The target was UPF0303 protein BamMC406_1480 from Burkholderia ambifaria.

Target sequence: MDIAHDLQSIGAQEQALVFPHFDPARAWALGNRMHALATARGHAIAIDIVTFGQPLFYAALAGATPDNADWVRRKRNVVAHFRRSSYAIGLRMQQAGASLADKHGLPLSDYSPHGGSFPLTVAGAGVIGSITASGLPQRADHEFVVEALCAELGQDYAALALARS

Starting minibinder sequence: SLSRAEAEELRREYEEARERLLRMLSEARGDEARAERITRVLAAFDFLREQLVRAVRGEASPETIEEFEFYVSFFE

The predicted pose of the binder on its target:
């Protein structure tokens, strides 16, 4: 695994995957796309779309548990705090040999810099929320969200995907 | 999900890392900033203990295993 290369790729994903506009109808469409994709693949995950302070979509697929809901919360709090994907923050912490509790005073019970939460970015407005999946290993959670966003926004996932690990 | 052997090794790693942190806290007597940081990490470990039981029984997500391994390796 090449952390620096992955961070560069995630930066490109965050820069490319920007909505021209976003509203509850768009959140519903994206959430249903993610649900359909997860169903087709048999993923036992939870899916979450929020603007900061407002829930817009939540679904727990068959096999998802309350543990997944708590993971969603902890991962999206990282996006809300840093305005970057939770995977990028996790890789930065791994690279620094540090934890959020130690370096930033952010408790693990509320913040986990773990892949699967991605910034909801709107052109002209910046990051206004997050799109989160929980239930797979962290790299797979992250790439699931990215793939769904590519499909929703008409972007080429093969070009934006992280290198195979 | 975890095999029985993997779960037992994870539990052992948790206990070893936690004992090391307790020794580090004892050694940080007189250094308030260092003691405070170690206390925050111990609180994270106490939180993770509650999740470990669920992971051992296959009731927690793969994310919980990954997070636990990160924290264990960070303070070894």
């Amino acid at each position: 695994m090449d952390i620096a290369h992955d961070l560069q790729s995630i930066g490109a994903q965050e820069q490319a995957l920007v909505f021209p506009h976003f509203d509850p109808a768009r959140a519903w469409a994206l959430g249903n796309r993610m649900h359909a994709l997860a169903t087709a693949r048999g993923h036992a995950i939870a899916i979450d779309i929020v603007t900061f302070g407002q829930p817009l979509f939540y679904a727990a697929l068959a096999g998802a548990t309350p543990d997944n809901a708590d993971w969603v919360r902890r991962k999206r709090n990282v996006v809300a705090h840093f305005r970057r994907s939770s995977y990028a923050i996790g890789l930065r912490m791994q690279q620094a040999g540090a934890s959020l509790a130690d370096k930033h005073g952010l408790p693990l019970s509320d913040y986990s810099p773990h892949g699967g939460s991605f910034p909801l970015t709107v052109a002209g407005a910046g990051v206004i929320g997050s799109i989160t999946a929980s239930g797979l290993p962290q790299r797979a959670d992250h790439e699931f969200v990215v793939e769904a966003l590519c499909a929703e926004l008409g972007q080429d996932y093969a070009a934006l995907a992280l290198a195979r690990s | 999900s975890l095999s029985r052997a993997e779960a037992e090794e994870l539990r052992r790693e948790y206990e070893e890392a936690r004992e090391r942190l307790l020794r580090m806290l004892s050694e940080a007597r007189g250094d308030e900033a260092r003691a405070e940081r170690i206390t925050r990490v111990l609180a994270a470990f106490d939180f993770l203990r509650e999740q470990l039981v669920r992971a051992v029984r296959g009731e927690a997500s793969p994310e919980t295993i990954e997070e636990f391994e990160f924290y264990v390796s960070f303070f070894e």

All structures and binding outcomes described here were computational predictions, and none was measured.

The first candidate made the change L52I in helix 2 of the starting binder, which served as the initial working design. That design had no reliable placement on the target, so Leu52 had no contacts to assign. Predicted binding was essentially unchanged, and leucine stayed. Moving the branch point of this hydrophobic side chain left the placement unresolved.

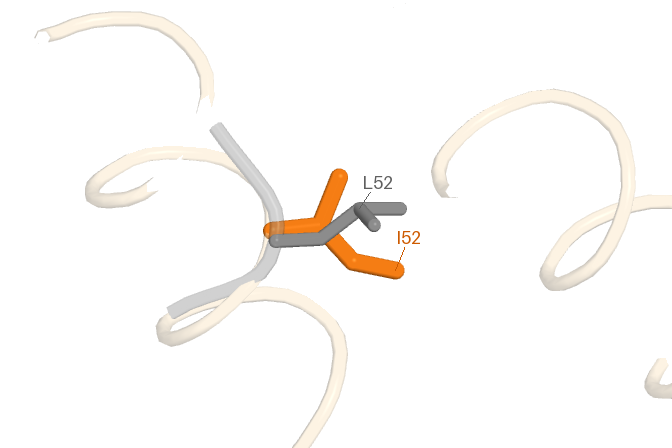
L52I, with no target residue near enough to draw; close-ups show the old side chain in gray, the new one in orange and any target residues in blue. Dashes in these pictures mark polar contacts in a single prediction; the discussion ignores those that don't recur across predictions.

P62E replaced a rigid proline at the start of helix 3 with a flexible, acidic residue. Pro62 likewise had no dependable contacts. The change was computed to be unfavorable and was dropped. The binder still lacked a well-defined position, so contacts could not explain the loss, though proline may have helped shape the start of the helix.

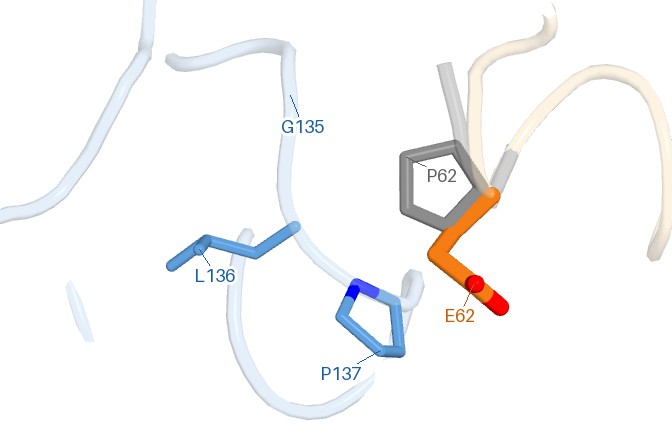
P62E beside target residues Gly135, Leu136 and Pro137.

T64S and E69K together removed a methyl group and reversed a charge in helix 3, where neither Thr64 nor Glu69 had an established partner. The pair was predicted to weaken binding and was not kept. Docking remained uncertain, and the effect could not be assigned to either change.

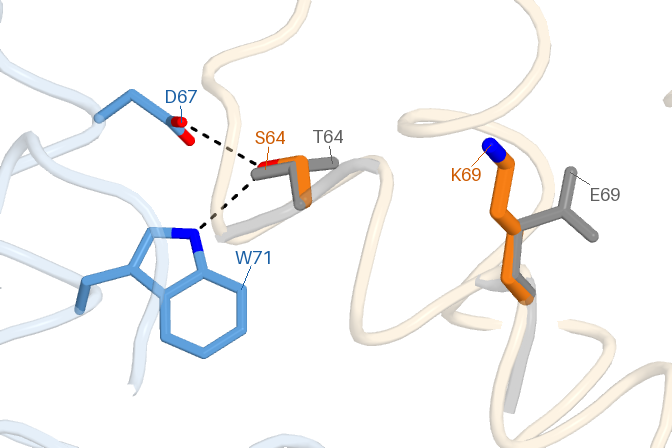
T64S and E69K, shown with the target's Asp67 and Trp71.

The next candidate combined F47Q in helix 2 with E59W in the following loop. What Phe47 and Glu59 touched could not be determined. The result was a predicted loss, leaving the starting sequence as the working design. No dependable complex emerged to show whether removing one aromatic ring or adding the other was responsible.

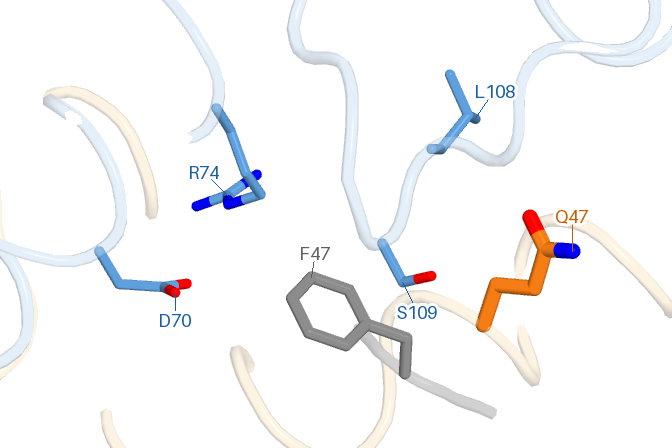
F47Q among target residues Asp70, Arg74, Leu108 and Ser109.

F74L put a smaller, aliphatic side chain near the end of helix 3, where Phe74 had no assignable contacts. It was predicted to strengthen binding and entered the working design. The binder now adopted a well-defined position, with its Leu74 resting against the target's Gly97 and Ala98. Those small loop residues leave the backbone exposed, and leucine may have fitted against it more easily than a broad, rigid ring.

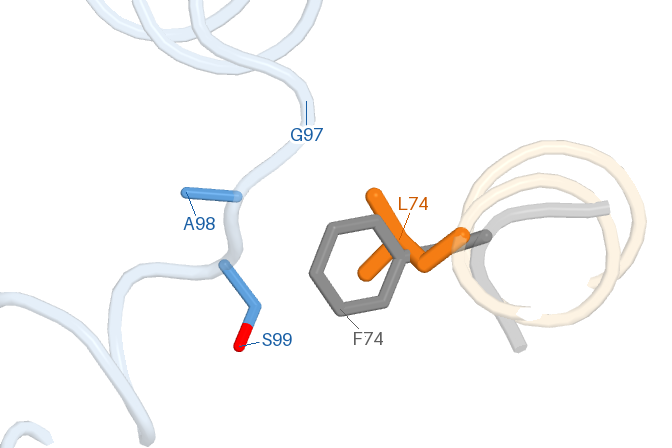
F74L next to Gly97, Ala98 and Ser99 of the target.

E19A trimmed a helix 1 glutamate that had no persistent contact with the target. The change was computed to be neutral and was set aside. Ala19 also stayed out of the interface. Elsewhere, binder Arg54 met target Asp67 and binder Ser61 met target Thr65, without evident benefit.

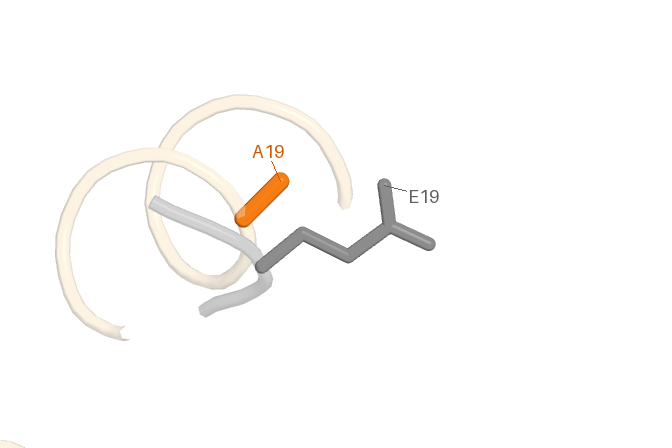
E19A, with no target residue close enough to show.

E67H altered a closely engaged residue in helix 3. The binder's Glu67 lay against the target's Trp71 and Leu108, formed a salt bridge with its Arg74 and hydrogen-bonded to its Ser112. Histidine was predicted to diminish binding sharply and was rejected. The complex was no longer reliably modelled, probably because a mostly neutral ring could not replace a carboxylate that both paired with arginine and accepted a hydrogen bond.

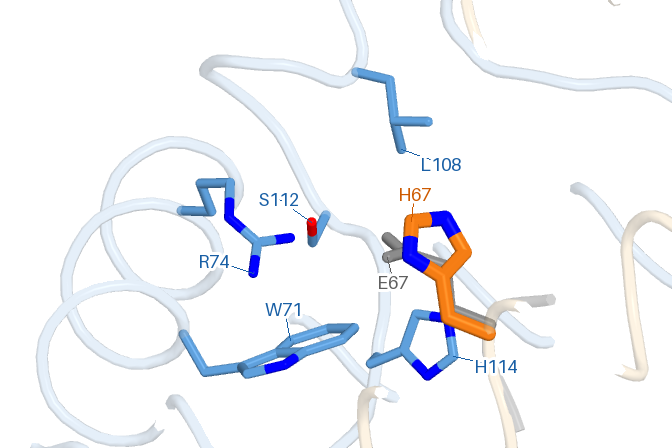
E67H surrounded by target residues Trp71, Arg74, Leu108, Ser112 and His114.

A44R was then paired with E67S. Ala44 in binder helix 2 touched target Leu108, while Glu67 engaged that same leucine along with target Trp71, Arg74 and Ser112. A large predicted loss followed, and both changes were discarded. The binder again had no settled placement. Serine was presumably too short, and lacked the charge, to hold Arg74, while the new arginine may have crowded Leu108, but the two effects could not be separated.

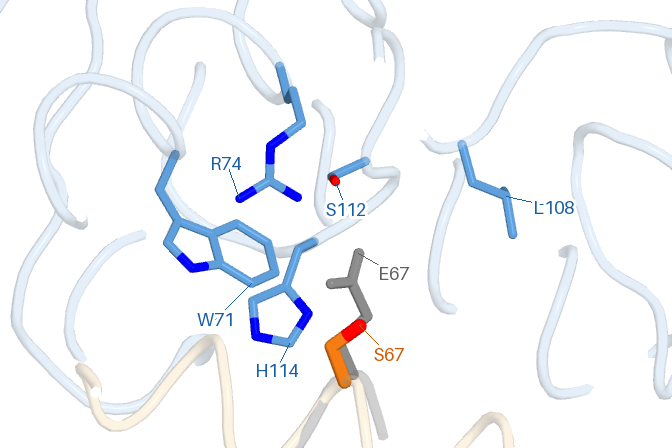
E67S with the target's Trp71, Arg74, Leu108, Ser112 and His114.

Another candidate joined A7G in helix 1 to V41L in helix 2. Ala7 made no lasting target contact, and Val41 only grazed target Asp102. Together they were predicted to boost binding, and both were carried forward. Neither new residue touched the target consistently. Binder Arg54 came against target Asp67, while binder Arg40 lost its hydrogen bonds to the backbone of target Ala101 and Asp102. These shifts did not clearly explain the gain or show which change produced it.

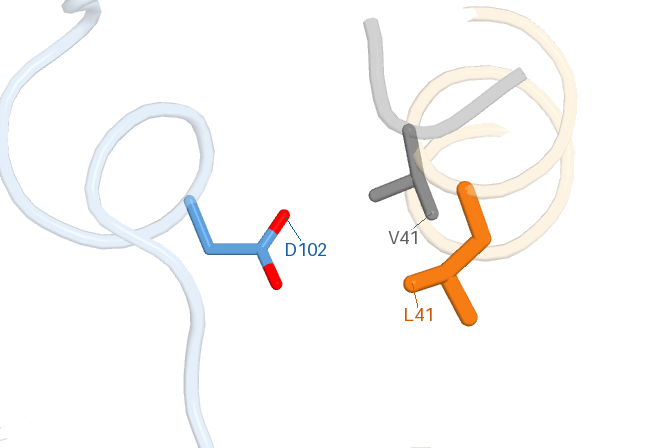
V41L near the target's Asp102.

V56L lengthened a hydrophobic side chain late in helix 2, where Val56 had no regular target partner. It made no appreciable difference to predicted binding, so the working design kept valine. Leu56 did not engage the target either. Binder Arg40 traded its salt bridge with target Asp102 for hydrogen bonds to the target backbone at Ala101 and Asp102 and a contact with Gly105. The binder's Arg54 and Leu74 left target Asp67 and Ser99, respectively, so gains and losses may have cancelled.

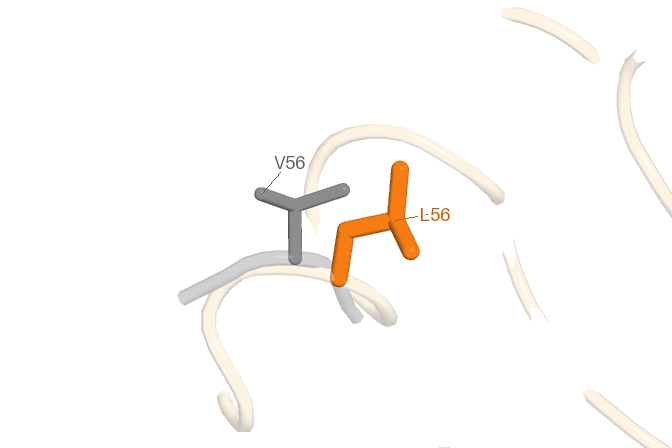
V56L, with no target residue within drawing range.

E67W placed the largest aromatic side chain where the binder's Glu67 bonded with target Arg74 and Ser112 and leaned on target Trp71 and Leu108. It was computed to be strongly unfavorable and was not adopted. No trustworthy binding arrangement remained. Despite the hydrophobic neighbors, extra nonpolar surface was no substitute, which suggested, as histidine and the serine-containing pair had, that this site needed the carboxylate.

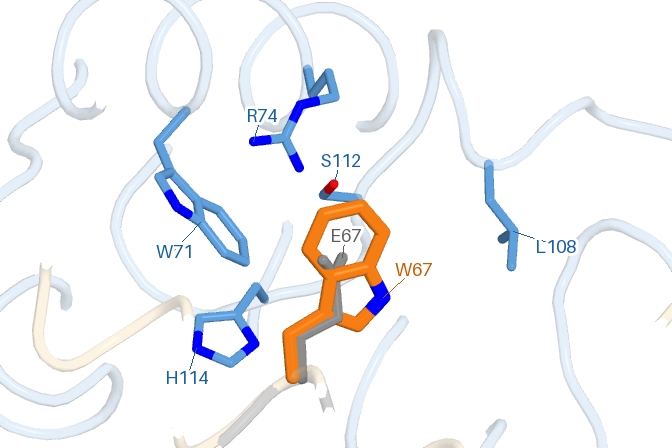
E67W amid Trp71, Arg74, Leu108, Ser112 and His114 of the target.

R40Y exchanged the helix 2 arginine that formed a salt bridge with target Asp102 for an uncharged aromatic residue. Predicted binding held level, and arginine was retained. Tyr40 lay against target Ala101. Binder Ala44 also picked up target Leu108, and binder Ser61 hydrogen-bonded to target Asp67 through both backbone and side chain. The salt bridge seemed dispensable, or at least replaceable by these contacts.

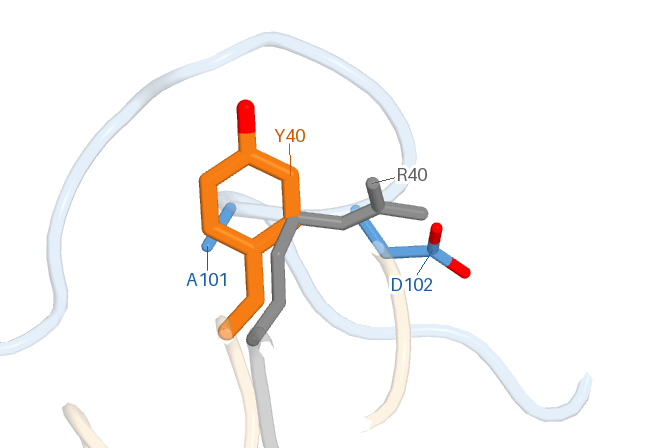
R40Y alongside target residues Ala101 and Asp102.

E13R reversed a charge in helix 1, and the accompanying F75I removed an aromatic ring at the end of helix 3. Neither Glu13 nor Phe75 held a stable target contact. This candidate gave a predicted gain and became the working design. Arg13 and Ile75 found no steady partners either, and binder Arg54 lost its contact with target Asp67, so the interface offered no explanation. One or both changes may have acted through the binder's own packing or charge balance.

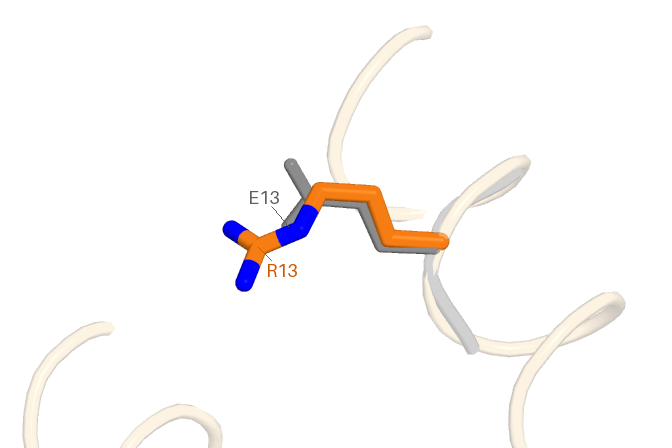
E13R, without any target residue near enough to appear.

E19A returned in combination with I65R in helix 3. Neither Glu19 nor Ile65 was in sustained contact with the target. The computed effect was negligible, and the pair was left out. The new side chains made no lasting contacts, although binder Gln51 hydrogen-bonded to target Asp67, binder Arg54 touched the same aspartate and binder Phe70 reached target Ala98. Once more, added contacts did not amount to stronger predicted binding.

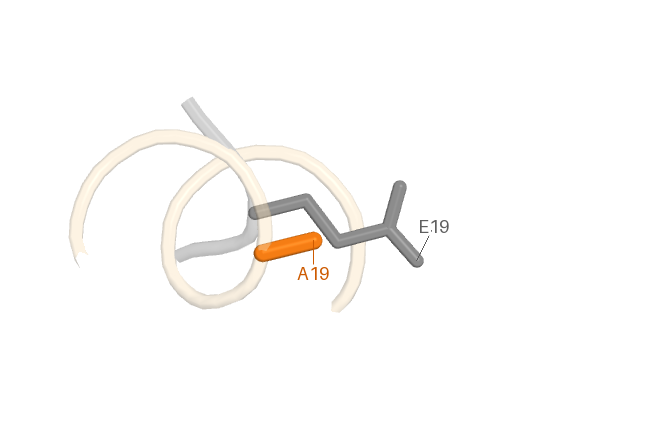
The E19A change, with no target residue close enough to include.

V56L was tried again, now in a working design carrying Arg13 and Ile75. Val56 still had no consistent target contact. This time the change was computed to be favorable, and it was kept. Leu56 remained outside the interface, but binder Arg37 settled against target Asp102. Binder Arg40 swapped its salt bridge with that aspartate for a hydrogen bond to its backbone and touched target Gly105, while binder Leu74 left target Ser99. Similar shifts had accompanied the earlier neutral result, so contacts explained little. The benefit apparently depended on the rest of the binder, perhaps through how its helices packed.

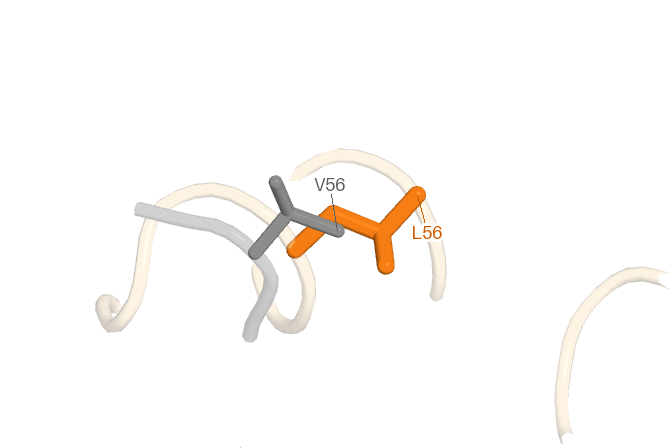
Close-up of V56L, where no target residue lies near enough to draw.

R40Q introduced a shorter, neutral polar side chain. The binder's Arg40 had been hydrogen-bonding to the backbone of target Ala101 and Asp102 and lying against target Asp102 and Gly105. Binding was predicted to stay about the same, and the working design was unaltered. Gln40 touched target Ala101, binder Glu63 came against target Gly135, and binder Thr64 lost its hydrogen bond to target Asp67. Taken with the tyrosine result, this suggested that position 40 did not require a positive charge.

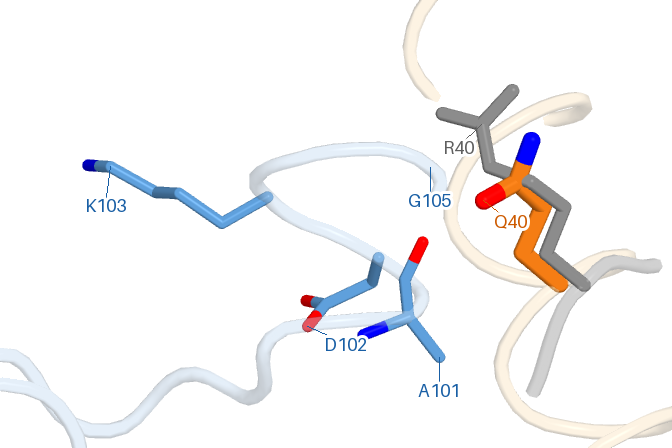
R40Q with target residues Ala101, Asp102, Lys103 and Gly105.

E66Y replaced a helix 3 glutamate that hydrogen-bonded to target His114 and to the backbone of target Gln138, while nestling against both and against target Pro137. Tyrosine was predicted to weaken binding greatly and was rejected. It still touched His114 and Gln138 but made neither hydrogen bond. The binder's Pro62, Glu63 and Leu74 lost packing with target Pro137, Ser134 and Ala98, respectively. A new salt bridge from binder Arg37 to target Asp102 and packing of binder Glu63 against target Lys75 did not compensate. The bulky ring probably disturbed the seating of helix 3 as well as removing a polar anchor.

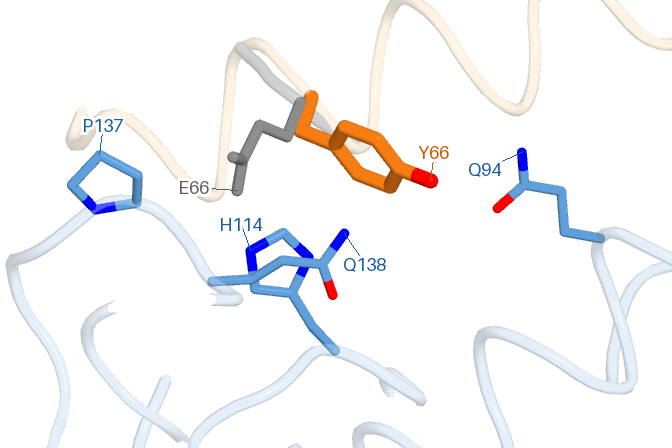
E66Y beside the target's Gln94, His114, Pro137 and Gln138.

The best design overall carried A7G, E13R, V41L, V56L, F74L and F75I. It showed a large predicted gain over the start and had a confidently modelled interface.

Final sequence: SLSRAEGEELRRRYEEARERLLRMLSEARGDEARAERITRLLAAFDFLREQLVRALRGEASPETIEEFEFYVSLIE

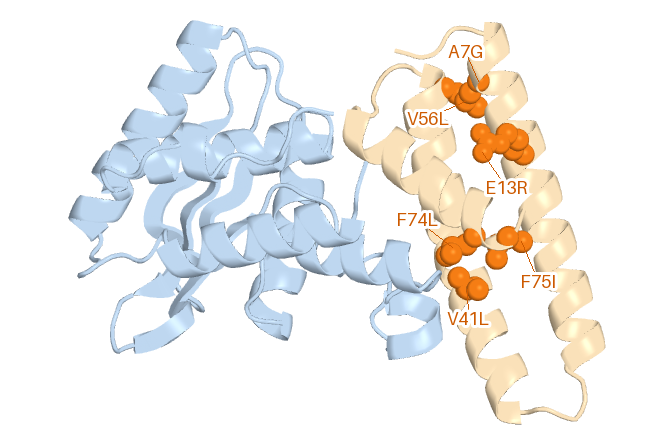
The whole final complex, with the target in pale blue, the binder in pale orange and side chains that differ from the start as orange spheres.

The predictions favored a binder anchored by glutamates on helix 3. Glu67 paired with target Arg74 and Ser112, and Glu66 bonded to target His114 and the Gln138 backbone. Binder Glu63, never varied, added a salt bridge to target Lys75 and hydrogen bonds to target Ser134 and the Gly135 backbone. Nearby, the small hydroxyl side chains of binder Ser61 and Thr64 bonded to target Asp67 and Trp71, and binder Arg54 formed a salt bridge with that aspartate.

Nonpolar contacts surrounded these anchors. The binder's Ala44, Phe47, Leu48 and Tyr71 gathered around target Leu108, its Pro62 lay along target Gly135 to Pro137, and its Phe70 covered target Met93 and Gln94. At binder position 74, facing target Gly97 and Ala98, leucine was favored over phenylalanine. Position 40 tolerated arginine, tyrosine or glutamine, and Leu56, outside the interface, helped in only one of two backgrounds.

Above all, the predictions argued against replacing binder Glu66 or Glu67 with aromatic or uncharged side chains. They also disfavored glutamate at position 62, while changes at 44, 47 and 64 were unfavorable in pairs but were never tested alone.